# Side-chain replacements in a minibinder against YtrA

The target is the bacterial HTH-type transcriptional repressor YtrA.

Target sequence: MFTVDPKSTTPVYEQLVECVLRDVSAGELAVGDRIPPVRALSAELSLAAGTVAKAYREMETRGIIETRGRKGTFIAQGRDERDDAAARAVVDYLAVVADRLHYSPQECVALVERALDRRAQG

Starting binder sequence: SRWSRSMWFLLLYLVLGLARMEDKGKSRRERVRGVRRSRRGFRRIARRNPSISRSEVRRFERLFERILEEAERADQ

Computed backbone of the complex, before any changes:
Amino acid sequence: MFTVDPKSTTPVYEQLVECVLRDVSAGELAVGDRIPPVRALSAELSLAAGTVAKAYREMETRGIIETRGRKGTFIAQGRDERDDAAARAVVDYLAVVADRLHYSPQECVALVERALDRRAQG
Amino acid sequence: SRWSRSMWFLLLYLVLGLARMEDKGKSRRERVRGVRRSRRGFRRIARRNPSISRSEVRRFERLFERILEEAERADQ
């Protein structure tokens, strides 16, 4: 499951992330499968715990894994990339409207109300 | 702009709710779920920021109610 090449130009933590993604895409890991805790994997692969922890943080940020407290760490259902892109676009939009176009919050709420009113009519 | 940080986040969740309701690439159930996620975010911000007036919170609640009604409609 985990194979690292210390001579590769790819950082070891990225290699670990790629191993998990490969196994999930091949069906060898499924949503809900448990993966080793950081200390156990560090010992198994003879890697610094900080390196393994970095890989796990990256995978958790991407929604590839989730921590369930004392129950351990598990393969999570992936995050919706379309939904993440929508959230980023909304953040960018609000920055423009508030900071460059000088809309008040009340004016932005009115824009939402108008959009809803248009849908009700058509 | 002079938006308070709490108001910025309220509007973030409101606009995101609207965008999720409009997402034609999703099923009706997926759109409703997404809008409910945005409403939960709005409610967290409102709860943690008591300086936001009750009338403003009620206005956002009514808007989310309208967004959810639109997300549930079969003709979209």

None of these binders has been made or assayed, so every structure and outcome is a computed prediction.

## Step 1. Asp23 to Gln

Replacing the binder's loop residue Asp23 with Gln is predicted to be harmful. Asp23 rests against target Arg82 and forms a salt bridge with it. The variant cannot be placed reliably on the target, but losing the negative charge opposite that arginine is a plausible cause. The starting sequence remains the working design.

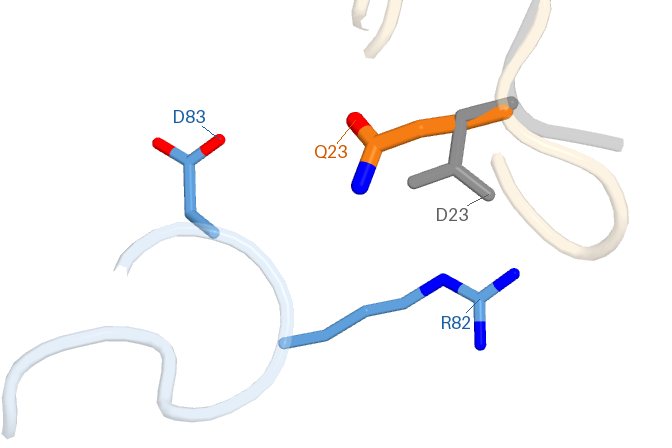
Asp23 to Gln, with the old side chain in gray, the new one in orange and target Arg82 and Asp83 in blue. Only one of the repeated predictions is pictured each time, with dashes for its possible hydrogen bonds; a bond that most other predictions lack is treated as absent in the text.

## Step 2. Leu63 to Ile and Glu70 to Leu

In binder helix 3, changing Leu63 to Ile and Glu70 to Leu is predicted to be harmless. Ile63 lies against target Glu113, as leucine does. Leu70 gives up the salt bridge to target Arg119 and only grazes that residue and Leu116, while some helix 1 contacts rearrange. The bridge seems dispensable here, but the pair brings no advantage and is not kept.

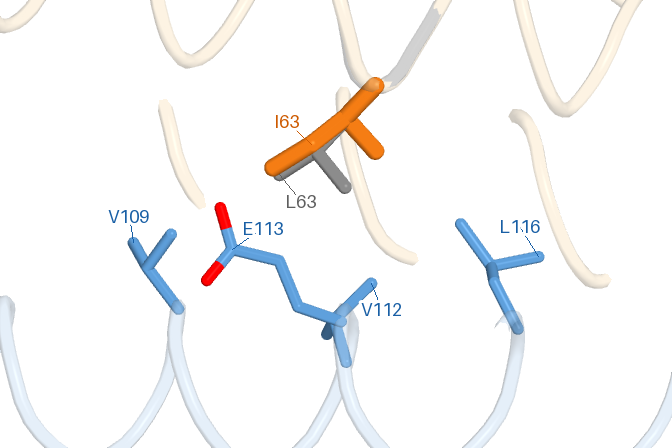
Leu63 to Ile beside target Val109, Val112, Glu113 and Leu116.

## Step 3. Trp3 to Tyr

With Trp3 changed to Tyr in its N-terminal loop, the binder is predicted to bind worse. Trp3 nestles among target Leu94, Ala98, Ser104, Pro105 and Cys108 and hydrogen-bonds to the backbone of Tyr103. Tyrosine's placement is uncertain, though its smaller ring probably cannot supply both the packing and the bond. Trp3 stays.

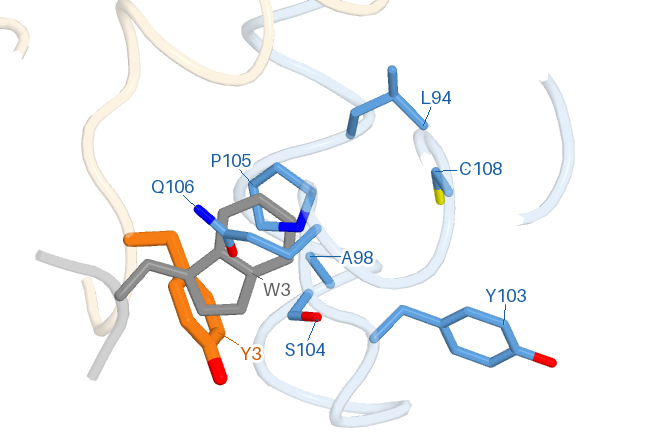
Trp3 to Tyr among target Leu94, Ala98, Tyr103, Pro105 and Cys108.

## Step 4. Phe9 to Leu

Phe9 to Leu, in binder helix 1, gives a poorer predicted binder and is dropped. Phe9 has no consistent contact with the target, and the variant has no dependable bound model, so the contacts do not explain the result. The ring may support the binder's own fold.

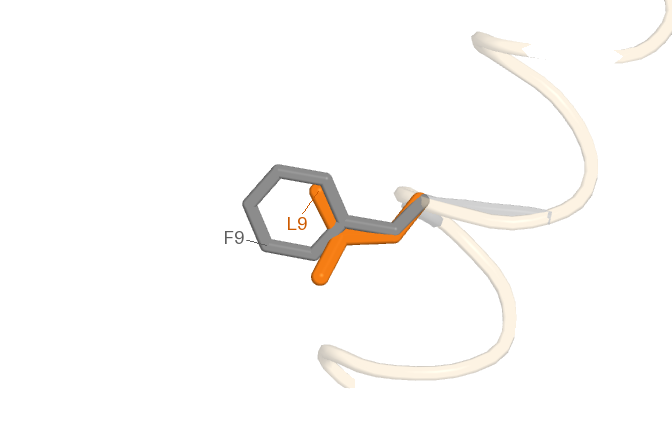
Phe9 to Leu, with no target residue near enough to be drawn.

## Step 5. Arg66 to Phe

Changing Arg66 to Phe in binder helix 3 is predicted to be very harmful. Arginine suits this spot because it can lie along target Leu116 while its charged tip pairs with Asp117. No trustworthy pose emerges for the variant. A phenyl ring offers nonpolar surface but presumably leaves the aspartate without its partner, and Arg66 is retained.

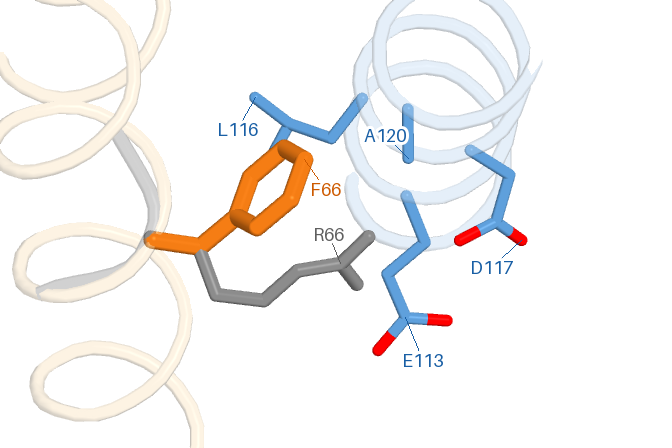
Arg66 to Phe near target Glu113, Leu116, Asp117 and Ala120.

## Step 6. Arg20 to Lys and Glu22 to Lys

A binder carrying both Arg20 to Lys and Glu22 to Lys in helix 1 is predicted to bind far worse. In the working design, Arg20 forms a salt bridge with target Asp83, and Glu22 with target Arg119. Lys20 preserves its charge, whereas Lys22 would face a like charge, making it the stronger suspect. Neither is tried alone, however, and the new contacts are uncertain. Both are discarded.

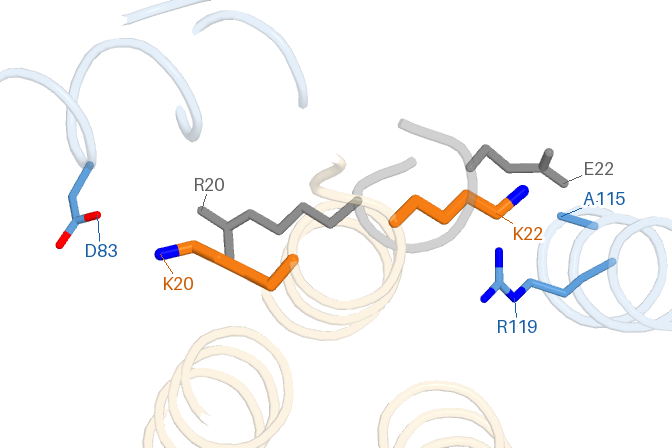
Arg20 to Lys and Glu22 to Lys with target Asp83, Ala115 and Arg119.

## Step 7. Leu14 to Phe

A much poorer predicted binder results from Leu14 to Phe in helix 1. Leu14 makes a nonpolar contact with target Val112. Phenylalanine is also nonpolar, so its bulk and rigid shape are the likelier problem, although the variant's pose is too uncertain to show a clash. Leucine stays.

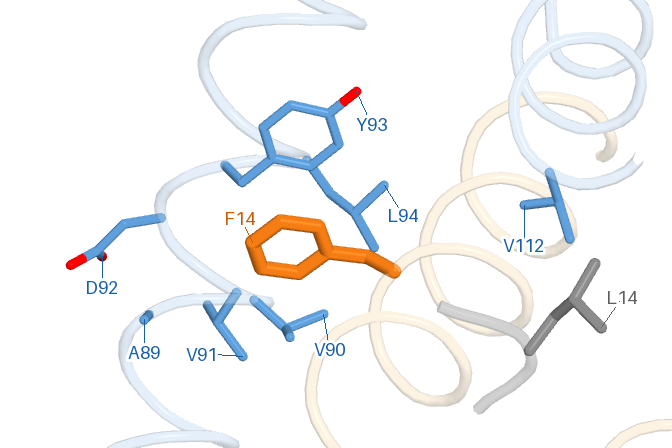
Leu14 to Phe near target Val90, Tyr93, Leu94 and Val112.

## Step 8. Leu63 to Ile and Glu70 to Asp

Combining Leu63 to Ile with Glu70 to Asp in binder helix 3 is predicted to be very harmful, and the pair is rejected. The original residues meet target Glu113 and Arg119 respectively; their replacements cannot be located with confidence. This variant differs from that of step 2 only at position 70, which implicates aspartate. A lost salt bridge is not explanation enough, since Leu70 also lacks it. Perhaps the short side chain holds its charge in an awkward place, or weakens the helix.

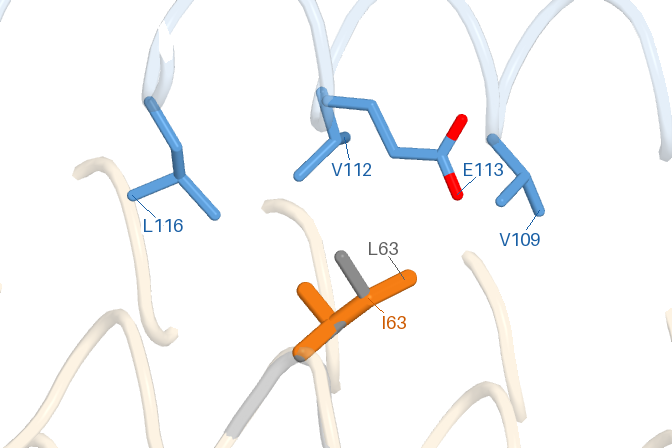
Leu63 to Ile, overlaid on the earlier pose, with target Val109, Val112, Glu113 and Leu116.

## Step 9. Leu18 to Asp

Replacing Leu18 with Asp in helix 1 makes a far poorer predicted binder. Leu18 covers target Val112 and Leu116. The variant finds no clear binding position, probably because a carboxylate is costly to bury against these nonpolar side chains. The working design is unchanged.

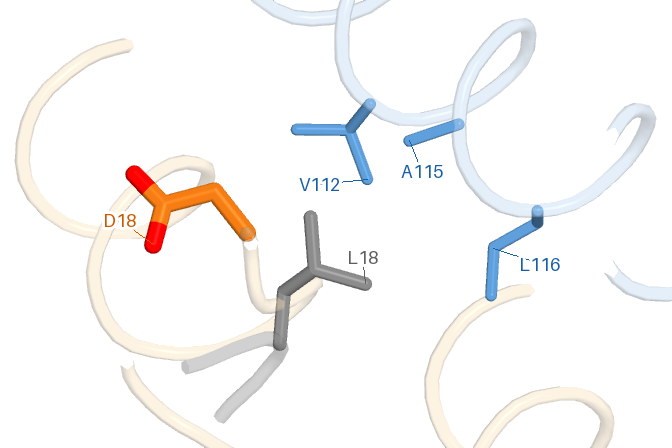
Leu18 to Asp facing target Val112, Ala115 and Leu116.

## Step 10. Phe60 to Ile and Leu63 to Val

Together, Phe60 to Ile and Leu63 to Val in binder helix 3 are predicted to be helpful. Position 60 still touches target Val109 and position 63 still touches target Glu113, while binder Glu56 gains a hydrogen bond to target Gln106. The smaller side chains may let the helix settle more comfortably, though neither can be credited separately. Both enter the working design.

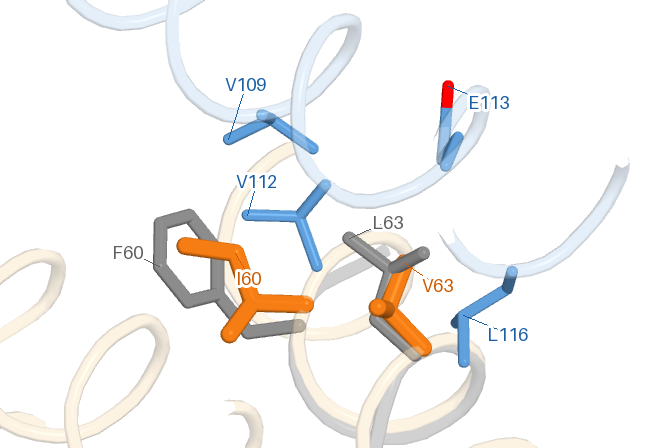
Phe60 to Ile and Leu63 to Val against target Val109, Val112, Glu113 and Leu116.

## Step 11. Lys26 to His and Arg29 to Ser

The binder is predicted to bind about as well with Lys26 to His in a loop and Arg29 to Ser in helix 2. His26 loses the lysine's salt bridge to target Asp80 and its contact with Arg82, and binder Leu16 loses touch with target Ala87. Position 29 has no lasting target contact in either form. The loop's bridge to Asp80 thus appears to add little. Neither replacement is carried forward.

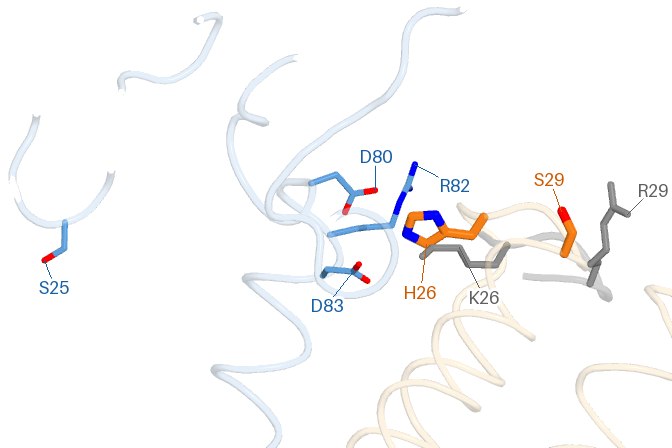
Lys26 to His and Arg29 to Ser with target Ser25, Asp80, Arg82 and Asp83.

## Step 12. Leu12 to Phe

Leu12 to Phe, in helix 1, yields a better predicted binder. Leucine touches target Val90 and Leu94, and phenylalanine keeps both while reaching Val91. The pose shifts, and binder Arg20 loses its salt bridge with target Asp83. Broader coverage of the nonpolar patch seems to outweigh that loss, and Phe12 joins the working design.

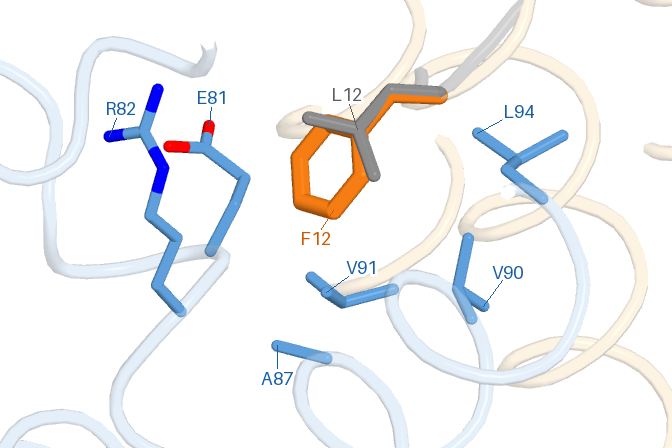
Leu12 to Phe beside target Ala87, Val90, Val91 and Leu94.

## Step 13. Trp3 to Leu

Changing the binder's loop residue Trp3 to Leu is predicted to be harmful. Leucine reaches only target Ala98 and Pro105, and its side chain cannot hydrogen-bond to the Tyr103 backbone. As the pose moves, binder Phe12 loses target Leu94, although binder Arg20 regains target Asp83. Taken with step 3, this suggests that the site favors tryptophan's large ring and the position of its hydrogen-bond donor. Trp3 is kept.

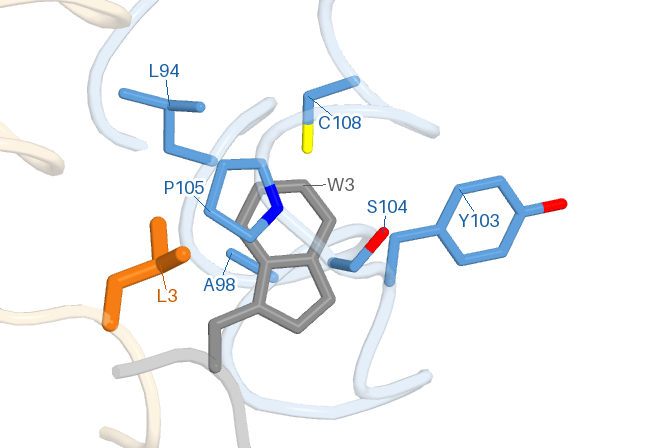
Trp3 to Leu among target Leu94, Ala98, Tyr103, Ser104, Pro105 and Cys108.

## Step 14. Leu16 to Ile and Glu70 to Trp

Leu16 to Ile in binder helix 1, paired with Glu70 to Trp in helix 3, is predicted to be harmless. Ile16 holds target Ala86 and Val90 but loses Ala87. Trp70 lies against target Arg119 and Ala120 without the glutamate's salt bridge, and a shift in pose restores the bridge from binder Arg20 to target Asp83. Gains and losses may cancel, and the pair is not adopted.

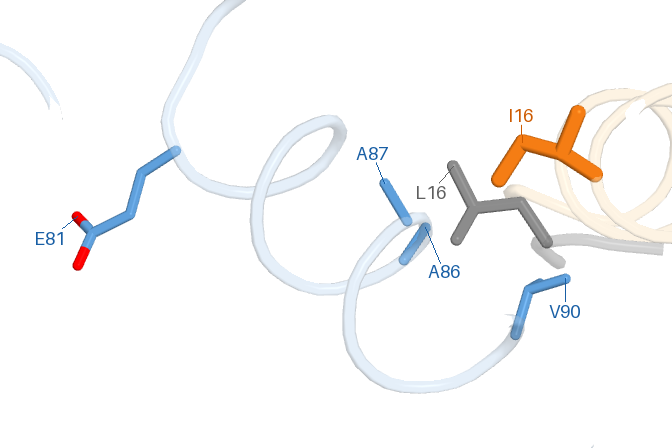
Leu16 to Ile near target Glu81, Ala86, Ala87 and Val90.

## Step 15. Leu18 to Tyr

With Leu18 replaced by Tyr in helix 1, the binder is predicted to bind better. Leucine at this stage touches only target Val112, whereas tyrosine extends across Ala115, Leu116 and Arg119. The pose adjusts, bringing binder Arg20 into a salt bridge with target Asp83, binder Met21 onto target Leu116 and binder Lys26 onto target Arg82. Unlike aspartate, an uncharged ring with a polar tip plausibly suits a nonpolar patch bordered by arginine. Tyr18 is carried forward.

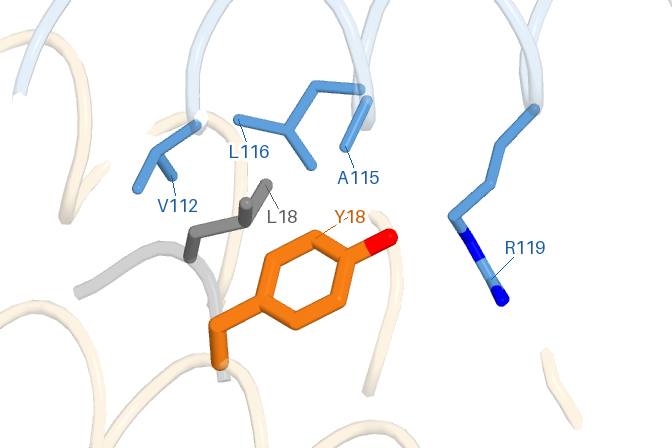
Leu18 to Tyr with target Val112, Ala115, Leu116 and Arg119.

## Step 16. Arg40 to Phe and Arg66 to Tyr

Changing Arg40 to Phe in helix 2 and Arg66 to Tyr in helix 3 produces a much poorer predicted binder. Arg40 touches target Ala26, while Arg66 rests on target Leu116 and pairs with Asp117. The variant's binding geometry is unresolved. The result echoes the aromatic replacement of Arg66 in step 5, so that change could suffice, leaving the effect of Phe40 unknown. Both arginines stay.

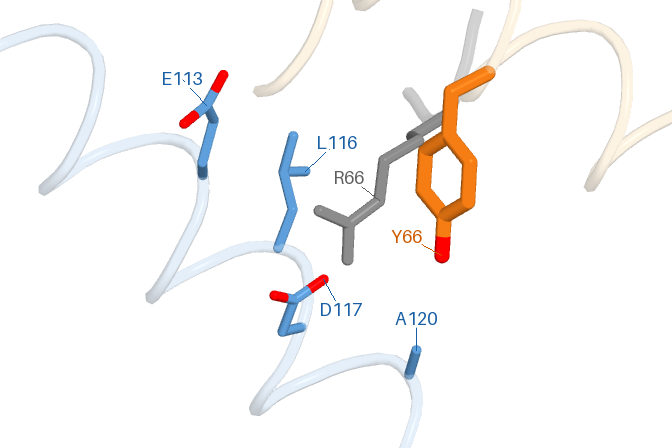
Arg66 to Tyr near target Glu113, Leu116, Asp117 and Ala120.

## Step 17. Tyr18 to Leu and Glu70 to Arg

The combination of Tyr18 to Leu in binder helix 1 and Glu70 to Arg in helix 3 is predicted to be harmful. Leu18 contacts target Val112 and Leu116 but gives up Ala115 and Arg119, and binder Met21 also loses Arg119. Arg70 touches that same target arginine without a salt bridge and hydrogen-bonds to the Leu116 backbone. Undoing step 15 could explain the decline, so the charge reversal cannot be blamed on this evidence. Neither replacement is kept.

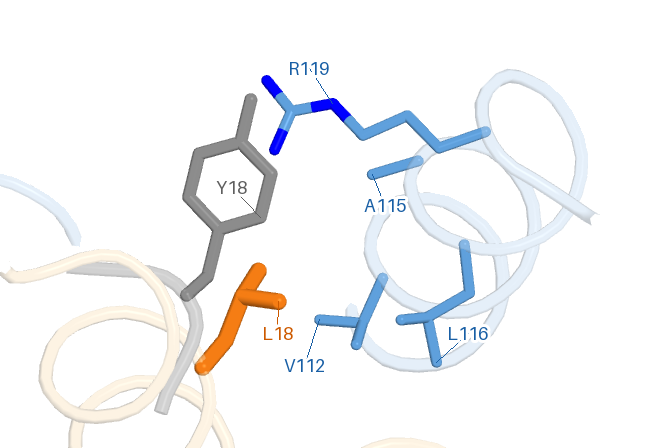
Tyr18 to Leu with target Val112, Ala115, Leu116 and Arg119.

## The resulting design

The best design overall is that of step 15, which carries Leu12 to Phe, Leu18 to Tyr, Phe60 to Ile and Leu63 to Val. It is predicted to bind far better than the start, and its interface is modelled with confidence.

Final binder sequence: SRWSRSMWFLLFYLVLGYARMEDKGKSRRERVRGVRRSRRGFRRIARRNPSISRSEVRRIERVFERILEEAERADQ

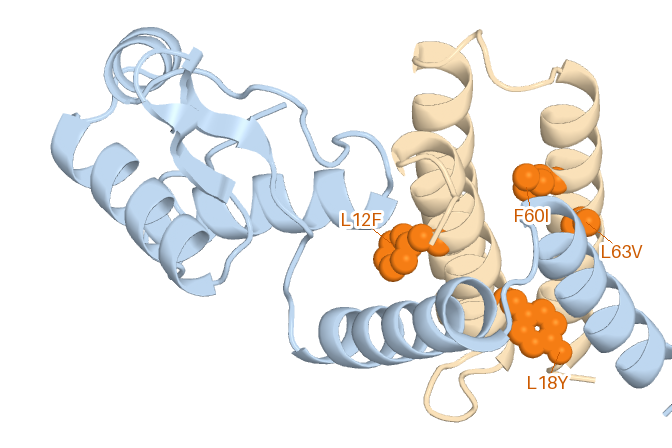
The whole final complex, with the target in pale blue, the binder in pale orange and the side chains that differ from the start as orange spheres.

## What YtrA wants from a binder

The predictions favor aromatic side chains at particular binder positions: Trp3 between target Leu94 and Pro105, Phe12 over target Val90, Val91 and Leu94, and Tyr18 across target Ala115, Leu116 and Arg119. Near target Val109, Val112 and Glu113 they prefer aliphatic residues, namely the binder's Leu14 and its Ile60 and Val63 pair.

Around this core they favor complementary charges, most clearly binder Asp23 opposite target Arg82 and binder Arg66 opposite target Asp117, and probably binder Glu22 opposite target Arg119. The salt bridges made by binder Lys26 and Glu70 look more expendable, with Leu or Trp tolerated at position 70 in paired replacements.

In the binder, the predictions argue against shrinking Trp3 or Phe9, placing Phe at position 14, putting Asp at 18 or 70, and exchanging Arg66 for an aromatic ring.